Fitting a nanobody to a helical patch on a plasmid stability protein

The site on this putative plasmid stability protein from Acaryochloris poses a mixed chemical problem. It is mostly helical, with leucine, methionine and phenylalanine among threonines and charges of both signs, so a binder has to cover greasy surface without stranding polar groups. Every structure and binding outcome described here came from computational prediction, not measurement.

Target sequence: MIILDTNVVSELMKSAPSSQVLNWMRDQDQRDLAVTVITLAEIYCGLGRLPEGRRRANLHRRFETFIDTGFQDRLLSFEPQAAVAYGKLCNTRLQQGLHADAFDMMIVAISQVYCCAMTKGRS

Starting nanobody: QVQLQESGGGLVQAGGSLRLSCAASGSKISSSYMTWYRQAPGKQREWVATMKTSGSTNYASSVEGRFTLSRDNAKNTVYLQMNSLKPEDTAVYYCNLFRFILEYWGQGTQVTVSS

This is the structural model for those sequences.
Amino acid sequence: MIILDTNVVSELMKSAPSSQVLNWMRDQDQRDLAVTVITLAEIYCGLGRLPEGRRRANLHRRFETFIDTGFQDRLLSFEPQAAVAYGKLCNTRLQQGLHADAFDMMIVAISQVYCCAMTKGRS
Amino acid sequence: QVQLQESGGGLVQAGGSLRLSCAASGSKISSSYMTWYRQAPGKQREWVATMKTSGSTNYASSVEGRFTLSRDNAKNTVYLQMNSLKPEDTAVYYCNLFRFILEYWGQGTQVTVSS
Repeated sequence: MIILDTNVVSELMKSAPSSQVLNWMRDQDQRDLAVTVITLAEIYCGLGRLPEGRRRANLHRRFETFIDTGFQDRLLSFEPQAAVAYGKLCNTRLQQGLHADAFDMMIVAISQVYCCAMTKGRS
Repeated sequence: QVQLQESGGGLVQAGGSLRLSCAASGSKISSSYMTWYRQAPGKQREWVATMKTSGSTNYASSVEGRFTLSRDNAKNTVYLQMNSLKPEDTAVYYCNLFRFILEYWGQGTQVTVSS
């Protein structure tokens, strides 16, 4: 199972997504793809920054369609098991002297619970 | 190969009714969002109505209460019942199927509402 990151999802929402992203997506089994609720939150935040109008409404509709028709039972939540994994990941990163964005670590933690690969190659 | 075939367009007097059909092949309508758009001459294509995979429906404010979207999963066909037609409803009506990253369009059917 491969978790799509926010950048890939954002690219797919465009009216003319890059051919590289589209070709990669067409080569995948849809049942092998997942999206996290963290990515949903980031996309909804981005949509809310757009002015009200037909463009925002259309992008919102495209995003809702993409999620509902592509990820019905592969929309991954941040559950207690992911919170435990997050704690371990956070402490490991601190011991290595690394800063990591909290949302990125939440997505990695979810991927560890579900034993998923990520599009950016995060573990 | 996904194909969409619209039918049921024609000439009708104001106040009349038409029922548009969109028969799909190569993909199940029950797994897709099925949408009708329309485009009048010299105007931008506008959204009319959408049916989600659940069967729930949403309508543009200009047609709400007059148009009803339904489907027959066994025939893999979506229907747009258009009642109380107005000259402003005159347009080419397009069926759209959107599933995941895949979007498909029909060729359109002309609806002409005379006063």

Numbering runs sequentially along each chain, without an antibody scheme. Each round modified the best design so far, called the template. The starting nanobody could not be placed reliably on the target.

When F98A, R99T, F100R and I101M were introduced into the binder's CDR3 in round 1, the complex was predicted to be weaker. Neither version docked convincingly, so contacts could not explain the loss, and the starting template stayed.

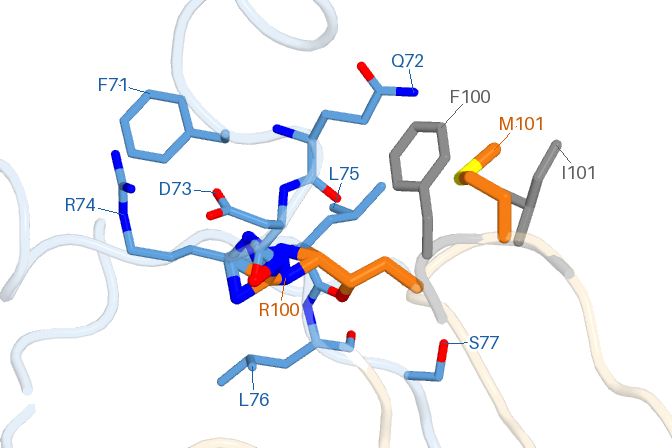
F100R and I101M near target F71 to S77, with the old binder overlaid on the new pose, old side chains gray, new ones orange and target residues blue. In every panel, a dashed line is a polar contact in that particular model; the text follows the consensus of the predictions, so the two can differ.

In round 2, the binder bearing F98H outperformed the template in the prediction and replaced it. A defined pose appeared, with H98 against target R62 and T65. Histidine kept a flat ring while adding polar nitrogens, which probably suited these polar neighbors.

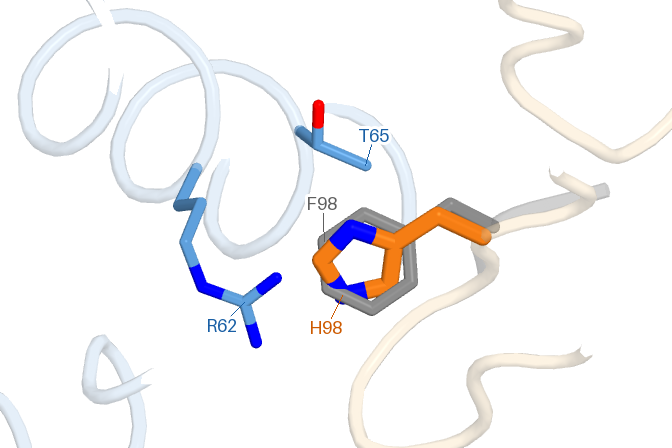
F98H with target R62 and T65.

For S31R, Y33R, I101W and E103D in round 3, the computed call was far worse, and the pose became uncertain. In the template, binder Y33 in CDR1 had covered target E64, T65, D68 and T69 and hydrogen-bonded to D68. Binder I101 had rested on target L12, M25 and F66, while binder E103 formed a salt bridge with target R62. Tryptophan may have been too bulky, or aspartate too short, but the effects could not be separated.

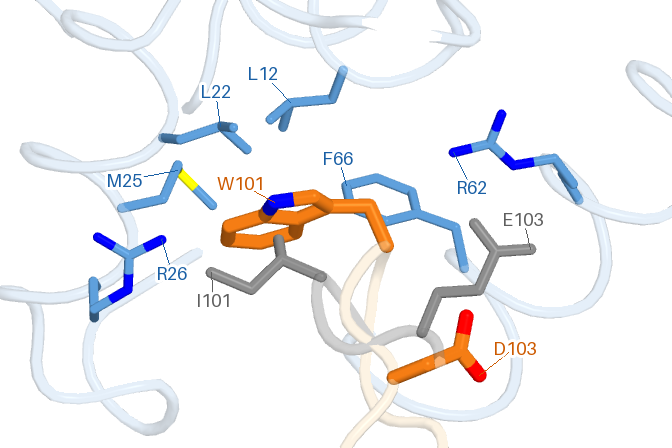
I101W and E103D with target L12, M25, R62 and F66.

Round 4 tried S31D, T50S, F100N and I101F, and the predicted verdict was a badly impaired binder with no dependable pose. Positions 31 and 50 had only grazed the target. Binder F100, however, had lain against target M25, Q30, F66, G70 and F71, with a backbone hydrogen bond to T69. Putting a small polar amide in that largely nonpolar patch was one plausible cause.

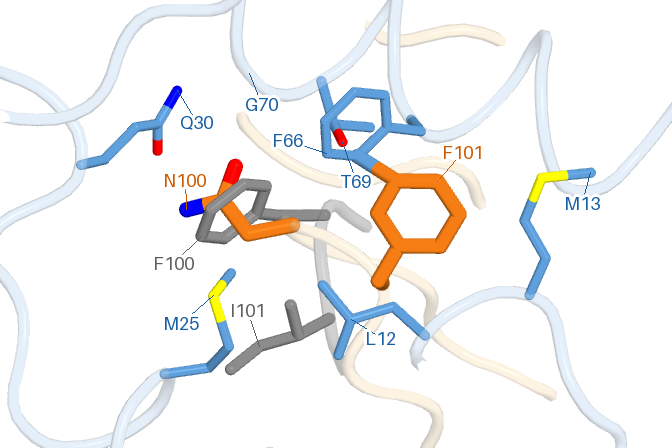
F100N and I101F with target L12, M25, Q30 and F66.

Against the template, L102Y in round 5 was predicted to be far better and was carried forward. The CDR3 leucine had made no consistent contact, and the tyrosine only brushed target R26. An aromatic ring can pair well with arginine, but so light a touch did not explain so large a gain.

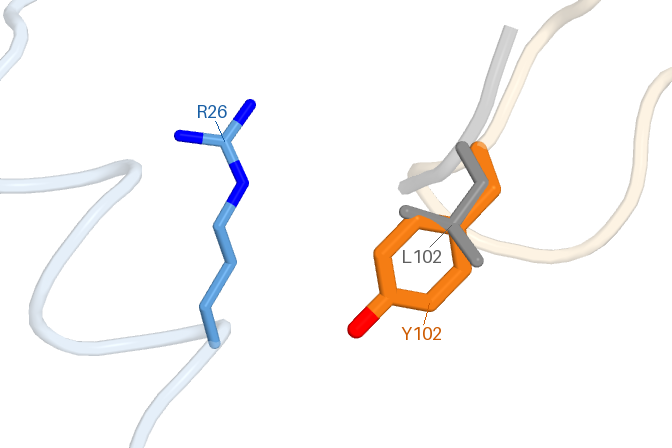
L102Y with target R26.

With S31R introduced alone in round 6, the modelled complex was weaker. Serine and arginine both just skimmed target T69, so the new charge found no partner, and the contacts gave no clear reason for the decline.

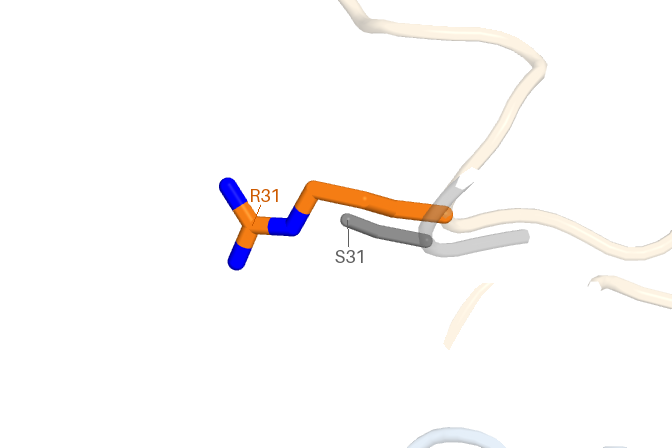
S31R, with no target residue close enough to draw.

The round 7 binder, bearing R99K and F100M, was predicted to outperform the template and took its place. R99 had grazed target Q30 and T69, whereas K99 hydrogen-bonded to the T69 backbone. Flexible, nonpolar M100 kept the backbone bond and the phenylalanine's contacts except M25. Elsewhere, binder T53 in CDR2 settled onto target T69, while binder W47, I101 and E103 lost their contacts with target R61, M25 and R62, respectively. The interface had apparently shifted toward T69, though neither replacement could be credited alone.

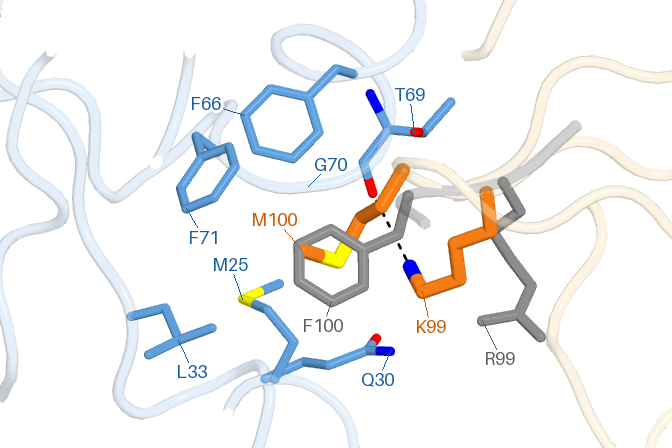
R99K and F100M with target Q30, F66, T69, G70 and F71.

The predicted call on Y33F and M100I in round 8 was far worse. F33 still covered the helix but lacked the hydroxyl to bond with target D68. Branched I100 no longer reached target F71, and binder K99 lost its hydrogen bond. A new salt bridge from binder K52 to target E64 evidently did not compensate.

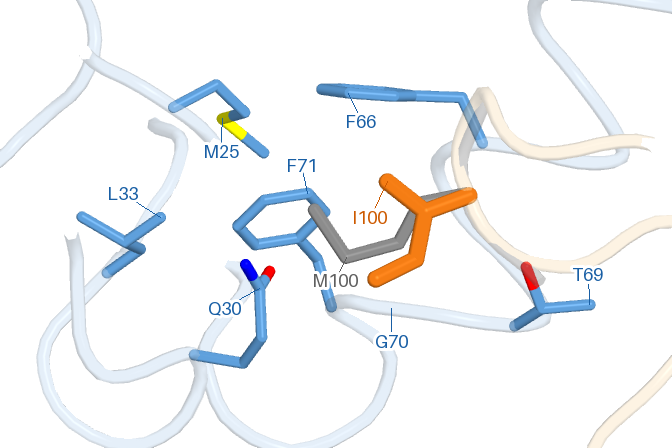
M100I with target Q30, F66, G70 and F71.

Round 9 paired Y33F with K99A, and the computed verdict was a severely impaired binder. F33 kept its packing on target T65, D68 and T69 without the D68 hydrogen bond, and alanine could not replace the lysine's bond to the T69 backbone. Both Y33F variants had lost the same polar links, suggesting that these mattered without showing which mattered more.

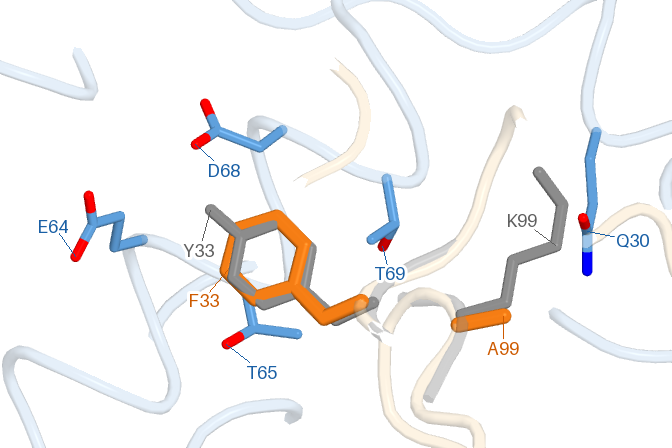
Y33F and K99A with target T65, D68 and T69.

Compared with the current template, S31R in round 10 was predicted to be about equivalent and was not kept. Where serine had brushed target T69, arginine now formed a salt bridge with target D73. Exposed ion pairs often gain little because water competes for both charges, which may have applied here.

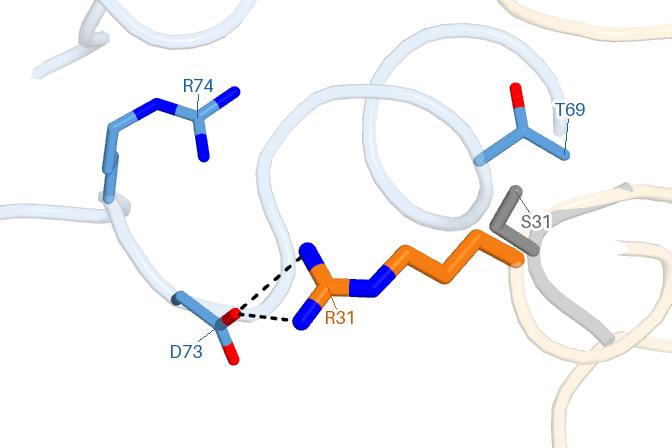
S31R with target T69, D73 and R74.

When S32D was introduced into CDR1 in round 11, the complex was expected to be weaker. Both side chains made only glancing contact with target T69. An unpaired carboxylate may have carried a cost, but the contacts did not establish that.

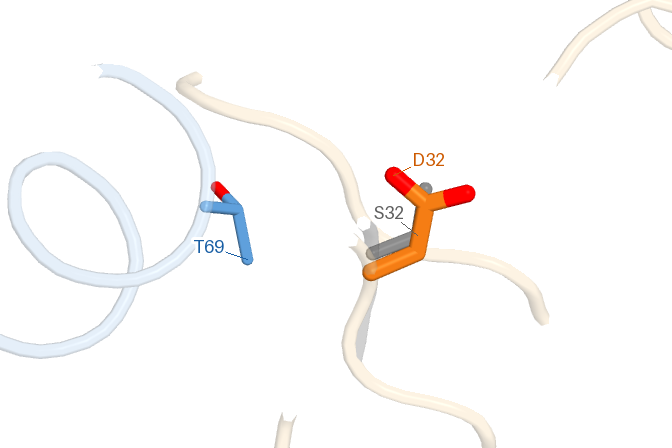
S32D with target T69.

In round 12, the binder bearing H98D and K99Q fell far below the template in the prediction. D98 still sat on target T65 but formed no salt bridge. Q99 hydrogen-bonded to target Q30 instead of the T69 backbone, and binder Y102 leaned more fully on target R26. The new contacts seemed a poor exchange, although either replacement could have been responsible.

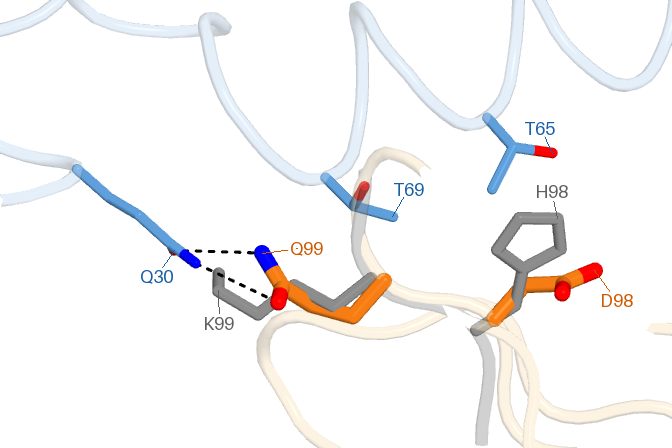
H98D and K99Q with target Q30, T65 and T69.

For Y102H in round 13, the modelled call was worse. Tyrosine had lightly touched target M25, R26 and Q30, while histidine held no lasting contact. Like leucine earlier, it may have been too short to reach this rim.

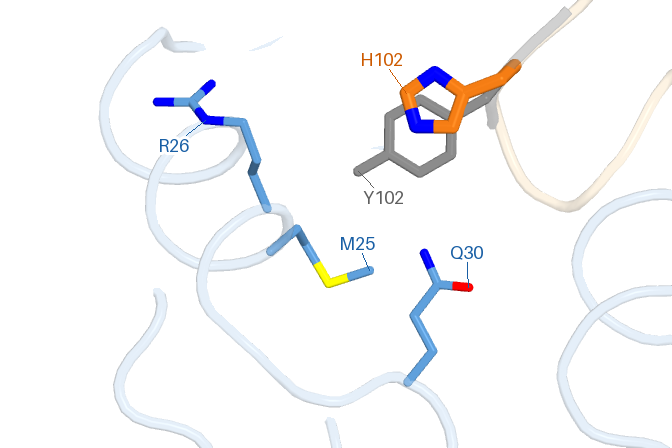
Y102H with target M25, R26 and Q30.

Round 14 combined S31F, Y33I, T53A and Y102W, and the predicted verdict was a greatly impaired binder that no longer docked reliably. Isoleucine could not supply the bond from Y33 to target D68, and alanine offered less to lay against T69. The larger rings at 31 and 102 could also have contributed.

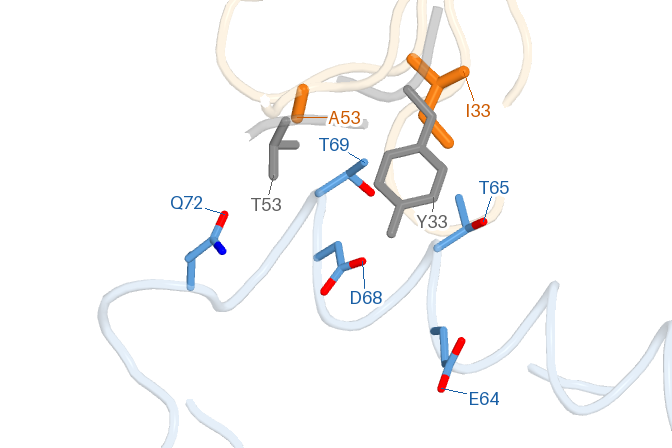
Y33I and T53A with target T65, D68 and T69.

Relative to the template, T53S in round 15 was computed to be worse. Threonine had nestled against target T69, whereas serine only grazed D68. Since both carry a hydroxyl, the missing methyl group was the likely reason.

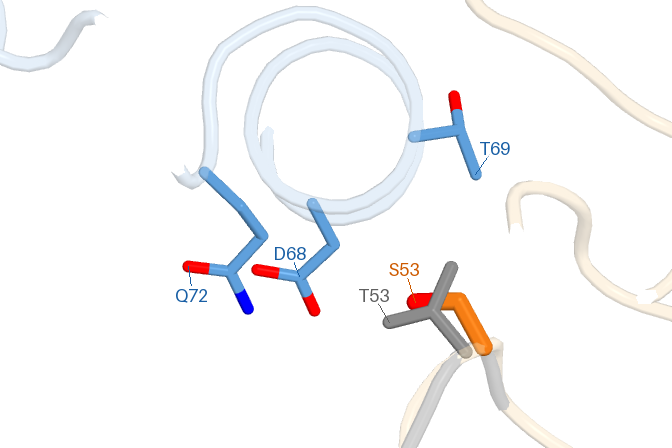
T53S with target D68, T69 and Q72.

When H98F and Y102L were introduced in round 16, the predicted complex was far weaker and its pose unresolved. These restored the starting residues in place of the histidine on target T65 and the tyrosine near target R26. The outcome agreed with rounds 2 and 5, and suggested that K99 and M100 were not enough to hold the pose.

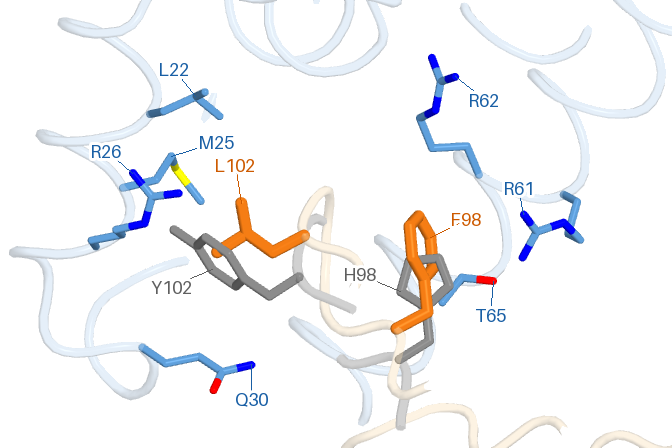
H98F and Y102L with target M25, R26, R62 and T65.

The round 17 binder, bearing S31V, Y33D, T53S and Y102F, was predicted to underperform the template by a wide margin and had no trustworthy placement. Y33D put an acid where the ring had faced target D68, inviting repulsion. T53S had already been unfavorable alone, and the effects at 31 and 102 remained unknown.

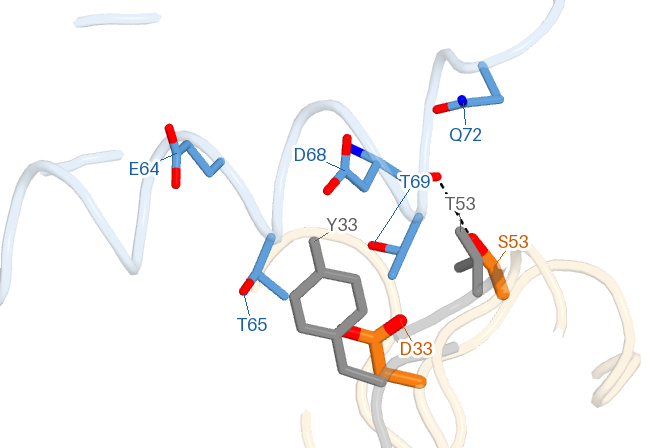
Y33D and T53S with target E64, T65, D68 and T69.

The computed call on M100T in round 18 was worse. Threonine kept the backbone bond to target T69 and the contact with F66, but gave up Q30, G70 and F71. A short, branched side chain apparently could not span the patch that methionine and phenylalanine had covered.

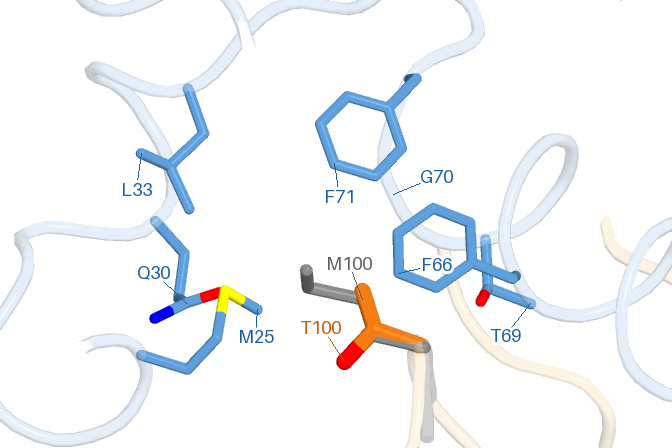
M100T with target Q30, F66, T69, G70 and F71.

Round 19 brought S31R, S32D, T50Q and H98E, and the predicted verdict was an improved binder, which became the template. E98 kept the contact with target T65 and added a salt bridge to target R61, which the shorter aspartate had not made. Q50 in CDR2 newly brushed R61, while R31 skimmed target T69 and D73, and D32 still grazed T69. Since S31R and S32D had not helped singly, the new salt bridge was a plausible source of the gain, but no variant isolated it.

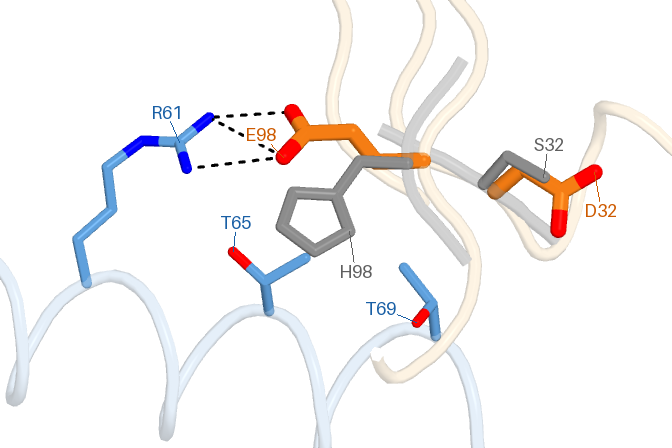
H98E and S32D with target R61, T65 and T69.

That design was the best overall, with a confidently modelled interface and a predicted result far better than the start. It carried S31R, S32D, T50Q, H98E, R99K, F100M and L102Y.

Final nanobody: QVQLQESGGGLVQAGGSLRLSCAASGSKISRDYMTWYRQAPGKQREWVAQMKTSGSTNYASSVEGRFTLSRDNAKNTVYLQMNSLKPEDTAVYYCNLEKMIYEYWGQGTQVTVSS

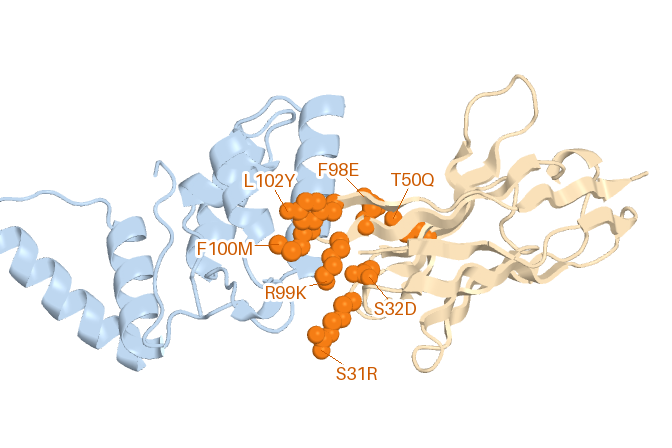
The whole final complex, with the target pale blue, the binder pale orange and side chains that differ from the start as orange spheres.

The predictions favored a binder with a nonpolar center and well-placed polar groups around it. At binder position 100, that meant a long hydrophobic side chain such as methionine across target F66, G70 and F71, with I101 beside it on target L12 and F66. Around target D68 and T69, they favored Y33 and T53 for both packing and hydrogen bonds, and K99 to reach the T69 backbone. Position 98 did best with a polar residue on target T65, either histidine or, in the best design, a glutamate reaching target R61. Tyrosine was preferred at 102 despite its light contact.

The predictions argued against shortening the side chain at 53 or 100, using leucine or histidine at 102, and returning to phenylalanine at 98. Every variant that replaced Y33 also fared far worse, though always alongside other changes. Adding a lone charge at 31 or 32 brought no predicted benefit, even when it formed a salt bridge.